Biochemist: The target is thioredoxin from an unclassified Streptomyces: MSTVRAITDDDFEEAVRSADRPVLVDFWAPWCGPCRAMGPILDAMAQAHEGRIDIVKVNLDESPQAAQRHGVSSIPALLLFSRGEVVTTLVGARPRTMIESAIADYL

The starting nanobody is: EVQLVESGGGLVQAGGSLRLSCAASGSISGIFIMGWYRQAPGKQRVVVASILSDGTITYSNSVKGRFTISRDNAKNTVYLQMNSLKPEDTAVYYCWLVDSYYRIYWGQGTQVTVSS

Predicted starting complex, target first:
Amino acid sequence: MSTVRAITDDDFEEAVRSADRPVLVDFWAPWCGPCRAMGPILDAMAQAHEGRIDIVKVNLDESPQAAQRHGVSSIPALLLFSRGEVVTTLVGARPRTMIESAIADYL
Amino acid sequence: EVQLVESGGGLVQAGGSLRLSCAASGSISGIFIMGWYRQAPGKQRVVVASILSDGTITYSNSVKGRFTISRDNAKNTVYLQMNSLKPEDTAVYYCWLVDSYYRIYWGQGTQVTVSS
Repeated sequence: MSTVRAITDDDFEEAVRSADRPVLVDFWAPWCGPCRAMGPILDAMAQAHEGRIDIVKVNLDESPQAAQRHGVSSIPALLLFSRGEVVTTLVGARPRTMIESAIADYL
Repeated sequence: EVQLVESGGGLVQAGGSLRLSCAASGSISGIFIMGWYRQAPGKQRVVVASILSDGTITYSNSVKGRFTISRDNAKNTVYLQMNSLKPEDTAVYYCWLVDSYYRIYWGQGTQVTVSS
């Protein structure tokens, strides 16, 4: 069963560069209610799109570096990486259909 | 625009103390959390301590018992009292803040150097 994998600043670059597939990164924190509401949505997406994209999450309380480096100025934020480069940014909690529409070209 | 101004860094001998301050100014919608992270030379940034608006405090294990975070809500200021400093505490210390709309602000950093 595919699930959203937790990553840290230590393995961030390998996670976004090493895959042949796009990587959707969820920047979140435990104290952020809207961030927690996105969890089940992203879990369902990880299952539905297994083999097409990777979905990972970065906890800002533990790993602030990637968020700062990539200009994340609010959470929740979803950044889609393709071959190590950000190709789509979504800020704020969003319904699954809006997320999938925004990343459709990479599915 | 929100500005974060850190102060209190400097050079100190091992076993000494420093107190960092970070004042937030500008049009702030409310402060949900304030905190500190640090970046040692050649290392990644790591969280040091945070304090939520309800008073909930979190410390990293490496500083627990030596550092104390506090905030002055009237001044929109967070403090980090650093006692029993060790050379491994040498780093640039960054203030950060999240407002009530979950917008994130990072400070420019203040250097702390602990000599042996």

Structural biologist: All structures and changes in binding here are predictions, not measurements.

Biochemist: Numbering sequentially along each chain, what does Ser100Ala in the nanobody's CDR3 do?

Structural biologist: It scores about level with the starting design, which remains the current lead. Neither has a reliable placement on the target, so there are no contacts to compare.

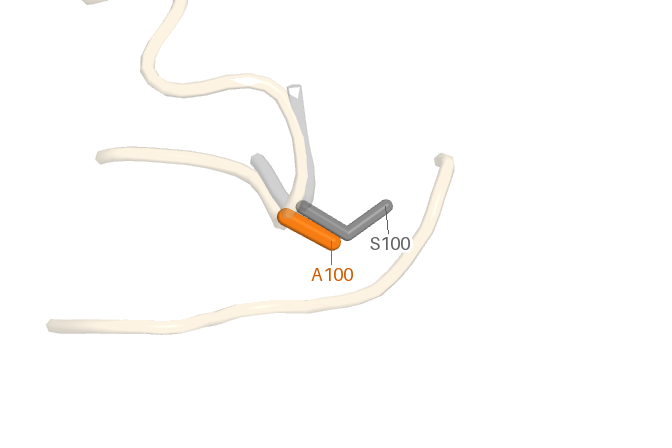
Ser100Ala, with no target residue near enough to draw; close-ups show old side chains in gray, new ones in orange and target residues in blue. Only one of the repeated predictions is pictured each time, with dashes for its possible hydrogen bonds; some don't hold up in repeat predictions, and the text doesn't count them.

Biochemist: And Ile104Gly, in the same loop?

Structural biologist: That scores below the current lead. Glycine removes a hydrophobic side chain and loosens the backbone, but with the placement still uncertain, the cause is unclear.

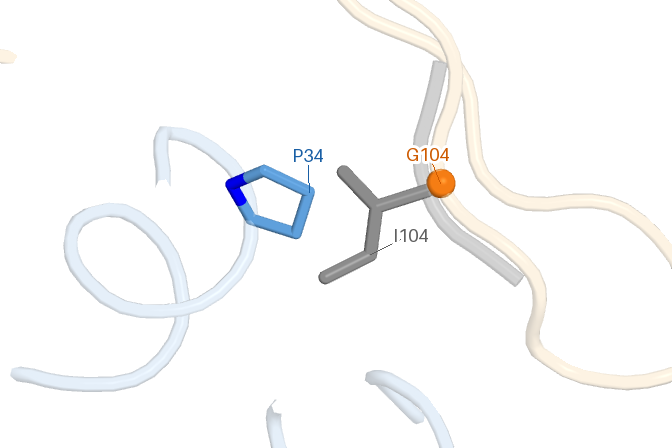
Ile104Gly near target Pro34, with the old binder laid onto the new pose.

Biochemist: What about Ile33His in CDR1 with Tyr102Ser in CDR3?

Structural biologist: The pair also scores below it. Both edits trade hydrophobic surface for polar groups, but no dependable pose emerges, and neither can be blamed alone.

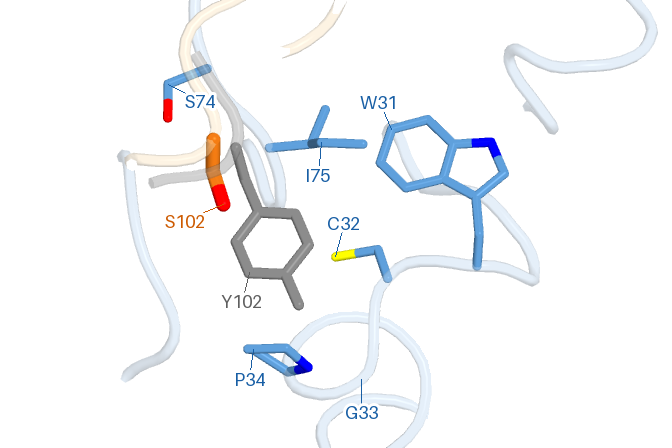
Tyr102Ser near target Trp31, Pro34 and Ile75.

Biochemist: How does Tyr101Asn in CDR3 fare?

Structural biologist: It scores above the current lead and replaces it. The nanobody now docks in a well-defined way, although Asn101 makes no consistent target contact. The benefit may be indirect, perhaps through the loop's shape.

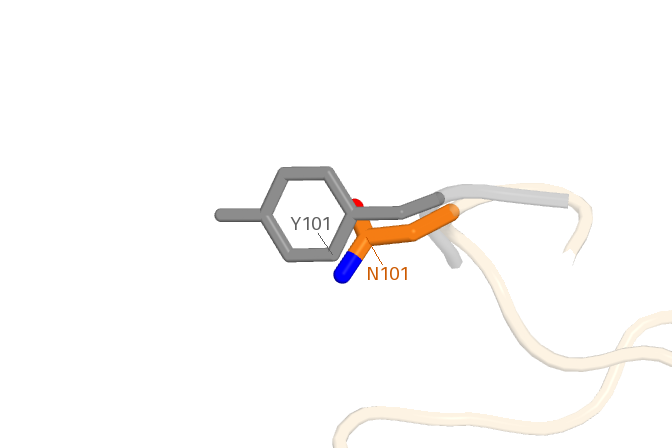
Tyr101Asn, with no target residue near enough to draw.

Biochemist: From there, Tyr102Ile?

Structural biologist: Far below the current lead. Tyr102 rests against the target's Trp31, Cys32 and Pro34, at the redox active site, and against Ile75, with which it shares a backbone hydrogen bond. With isoleucine the pose becomes uncertain, suggesting that a branched aliphatic group cannot replace the flat ring.

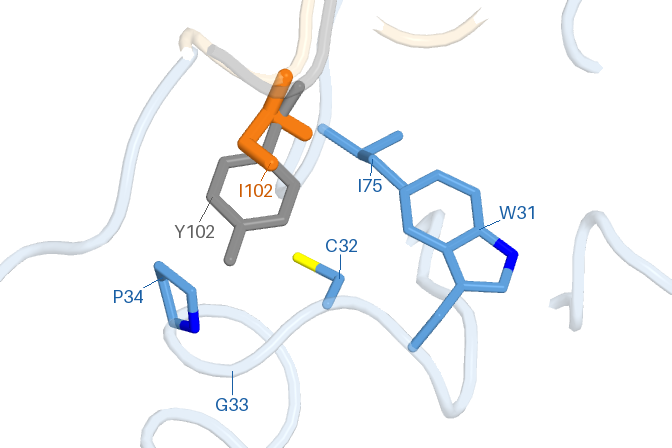
Tyr102Ile beside target Trp31, Cys32, Pro34 and Ile75.

Biochemist: And Tyr102Trp?

Structural biologist: This variant scores above the current lead and takes over. Tryptophan keeps tyrosine's contacts, and its backbone adds a hydrogen bond to target Ser74. The nanobody's Trp106 also gains one to the backbone of target Val72. The broader ring probably covers this largely nonpolar patch better.

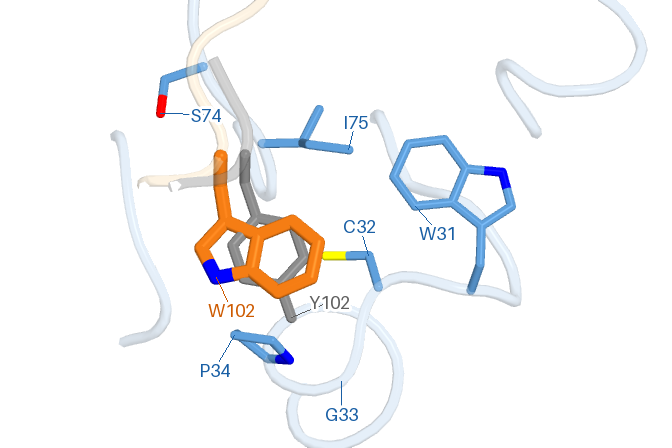
Tyr102Trp beside target Trp31, Pro34, Ser74 and Ile75.

Biochemist: What does Ser100Ala do in this background?

Structural biologist: It scores about the same, so the current lead stays. Neither serine nor alanine engages the target steadily, so the hydroxyl appears dispensable.

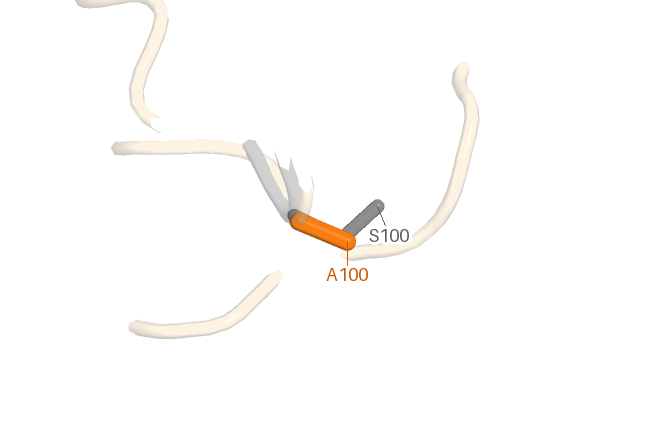
Ser100Ala, with no target residue within drawing range.

Biochemist: How about Phe32His in CDR1, Leu52Tyr in CDR2 and Trp102Tyr together?

Structural biologist: They come out roughly even with the current lead and are not kept. His32 lies against target Trp31, as phenylalanine does. Where Leu52 only grazes Trp31, Tyr52 presses against it and target Asp61, hydrogen bonding to the latter. Tyr102, however, loses the bond to target Ser74. Gains and losses may cancel.

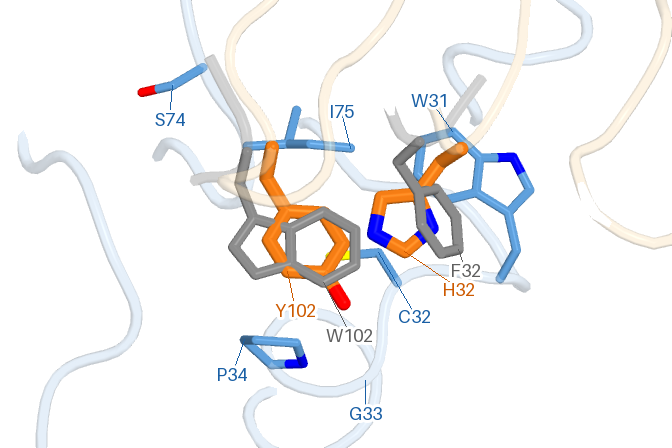
Trp102Tyr and Phe32His, with target Trp31, Pro34, Ser74 and Ile75.

Biochemist: What happens with Ser53Asp in CDR2?

Structural biologist: It scores below the current lead. Neither residue has a persistent target contact, though the nanobody's Trp106 loses its packing against target Ala67. Added negative charge might be unwelcome near the target's Asp61 and Glu62, but the contacts do not establish that.

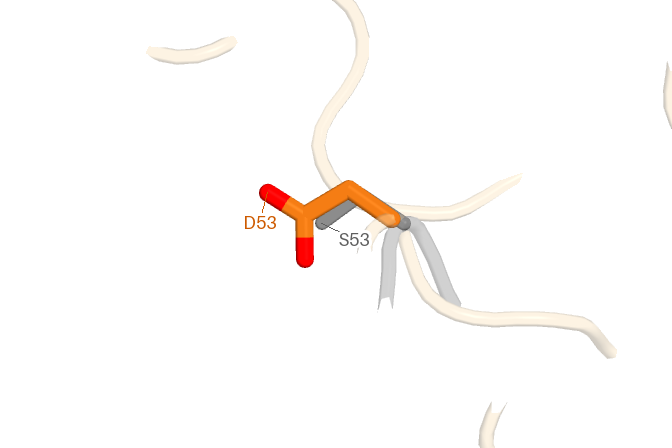
Ser53Asp, with no target residue near enough to draw.

Biochemist: And Phe32Leu, Trp102Val and Arg103Leu?

Structural biologist: That variant falls far below the current lead. The placement becomes unreliable once Phe32's ring leaves target Trp31 and Trp102's leaves the active-site patch. Arg103 only brushes target Ser73 and Ser74 to begin with. Given the isoleucine result, I suspect Val102, although it is not isolated here.

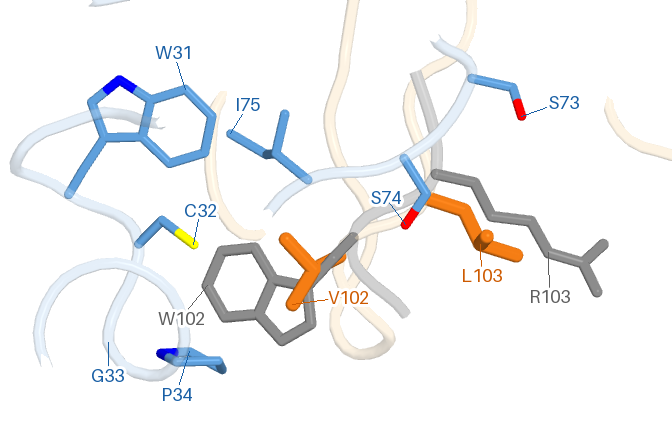
Trp102Val and Arg103Leu near target Trp31, Pro34, Ser73 and Ser74.

Biochemist: What about Phe32Trp, Asn101Arg and Ile104Val?

Structural biologist: Together they score below the current lead. Trp32 fails to hold phenylalanine's contact with target Trp31, perhaps through excess bulk. Arg101, like asparagine, only skims target Ser74. Val104 keeps isoleucine's packing along target Ser73 to Ile75 and its backbone bond with Ser73, and adds target Leu60. Farther off, the nanobody's Gln44 stops packing against target Asp9. No single cause can be assigned.

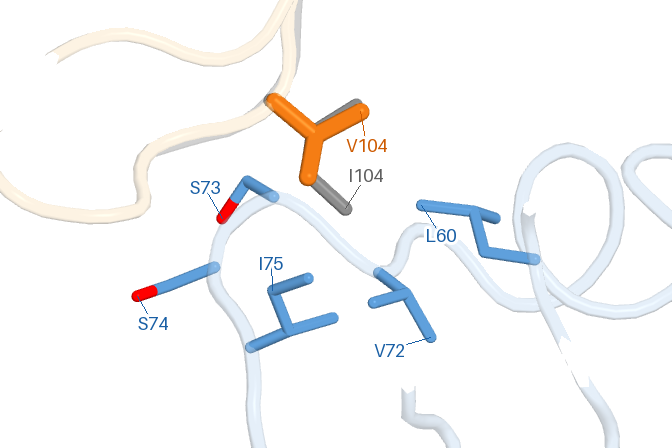
Ile104Val among target Leu60, Val72, Ser73, Ser74 and Ile75.

Biochemist: How do Ser29Ala and Ile33Met in CDR1 compare?

Structural biologist: They score above the current lead, and both are carried forward. Position 29 has no steady contact either way, while Met33 lies on target Trp31 as isoleucine does. The nanobody's Leu52 now packs on Trp31 too, and its Trp96 shifts from there to target Leu60. Flexible methionine may let its neighbors settle around the ring, but the credit belongs to the pair.

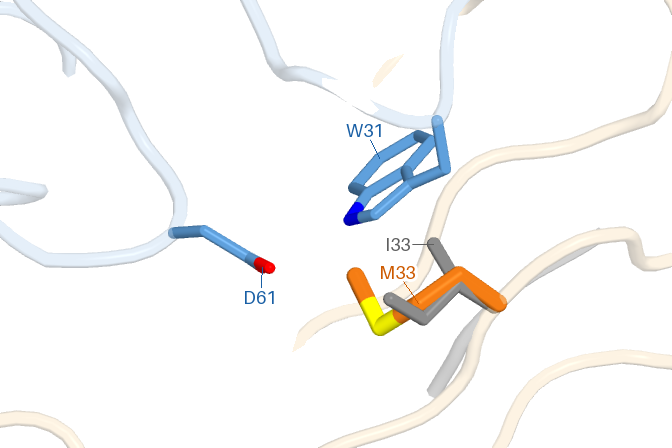
Ile33Met beside target Trp31 and Asp61.

Biochemist: And Trp102Tyr with Ile104Leu?

Structural biologist: This one lands far below the current lead. Tyr102 retains the ring contacts, and Leu104 keeps the backbone bond with target Ser73 while trading Ile75 for Val72. In the framework, Val47 loses target Glu62, and Trp106 loses both target Ala67 and its bond to Val72. Tyrosine is tolerated in other variants, so leucine's different branching may shift the fit, though both edits could contribute.

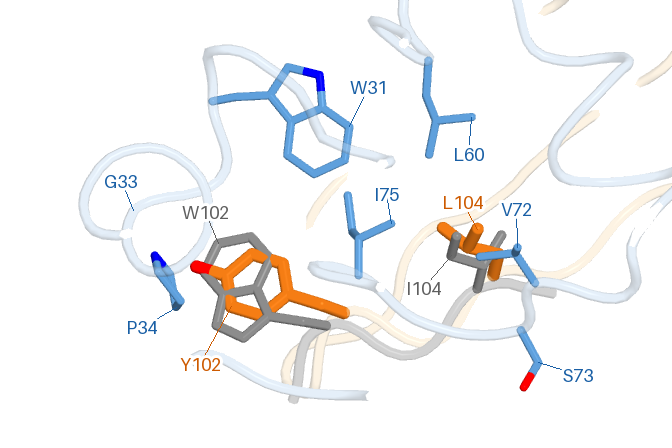
Trp102Tyr and Ile104Leu among target Trp31, Pro34, Val72, Ser73 and Ile75.

Biochemist: What do Gly30Asn in CDR1, Phe32Ile and Ser100Ala do?

Structural biologist: The combination scores above the current lead and succeeds it. Ile32 takes over phenylalanine's packing on target Trp31, so this position needs no ring. Positions 30 and 100 still lack stable contacts, and the nanobody's Ile104 moves from target Ile75 to Val72. These small changes do not explain the gain. Ser100Ala makes little difference alone in earlier backgrounds, which points tentatively to the CDR1 edits.

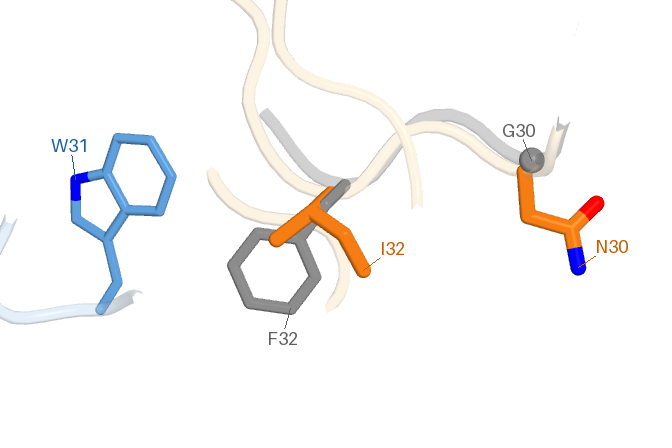
Phe32Ile and Gly30Asn near target Trp31.

Biochemist: And Trp102Leu?

Structural biologist: It scores far below the current lead. Leucine still reaches target Cys32, Pro34 and Ile75 and keeps the backbone bond with Ile75, but it loses Trp31 and the bond to Ser74. Hydrophobicity alone seems insufficient, and spanning this patch probably takes an aromatic ring.

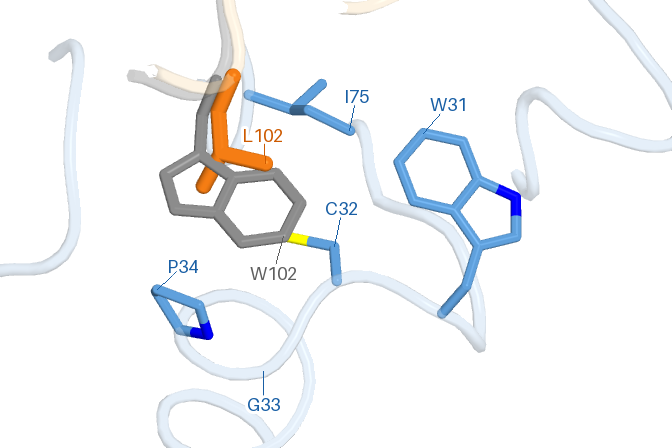
Trp102Leu beside target Trp31, Cys32, Pro34 and Ile75.

Biochemist: What about Ile32Val, Leu52Ser and, in CDR3, Val98Pro?

Structural biologist: They drop far below the current lead. All three original side chains pack on target Trp31, and without them the pose is no longer dependable. Valine is smaller, serine is polar and proline constrains the backbone, so the hydrophobic cradle plausibly breaks down, though their shares cannot be separated.

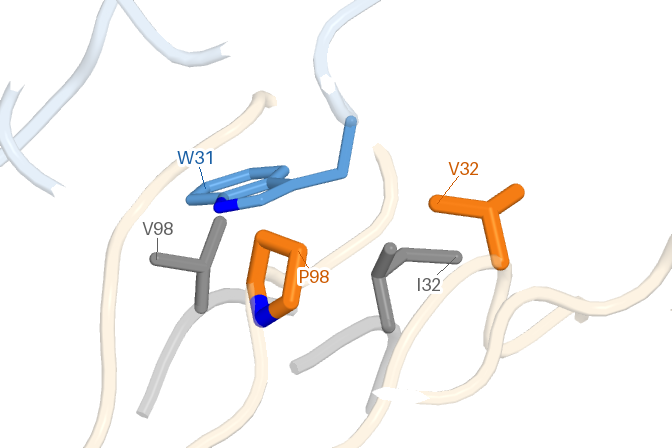
Val98Pro and Ile32Val near target Trp31.

Biochemist: Which design is best overall?

Structural biologist: The one carrying Ser29Ala, Gly30Asn, Phe32Ile, Ile33Met, Ser100Ala, Tyr101Asn and Tyr102Trp. It scores far above the start, with a confidently predicted interface: EVQLVESGGGLVQAGGSLRLSCAASGSIANIIMMGWYRQAPGKQRVVVASILSDGTITYSNSVKGRFTISRDNAKNTVYLQMNSLKPEDTAVYYCWLVDANWRIYWGQGTQVTVSS

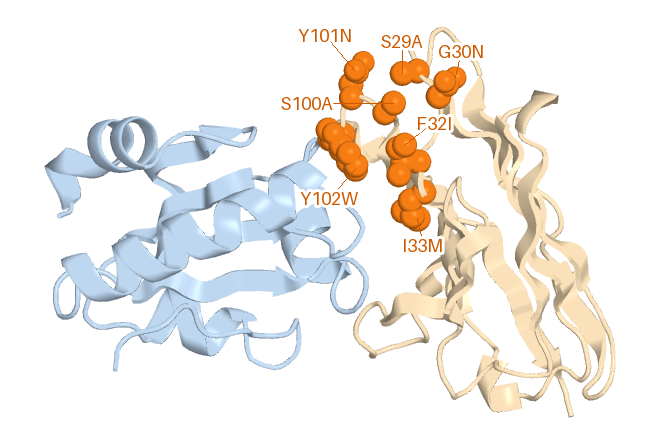
The final complex, with the target pale blue, the binder pale orange and side chains that differ from the start as orange spheres.

Biochemist: So what does this target want from a binder?

Structural biologist: The predictions favor an aromatic ring at nanobody position 102, preferably tryptophan, spanning target Trp31, Cys32, Pro34 and Ile75. They favor hydrophobic side chains around target Trp31, supplied by Ile32, Met33, Leu52 and Val98, with Trp96 against target Leu60. The backbones of Trp102 and Ile104 pair with target Ile75 and Ser73, and asparagine is preferred to tyrosine at 101.

The framework contributes too, though it goes unedited. Its Tyr37, Val47 and Trp106 cover target Pro64, Tyr37 and Arg45 hydrogen bond to target Gln68, and Gln44 reaches target Asp9.

The predictions disfavor aliphatic residues at 102, aspartate at 53 and stripping away the cradle around target Trp31. Replacing Ile104 also looks risky, although that evidence comes mostly from combined edits.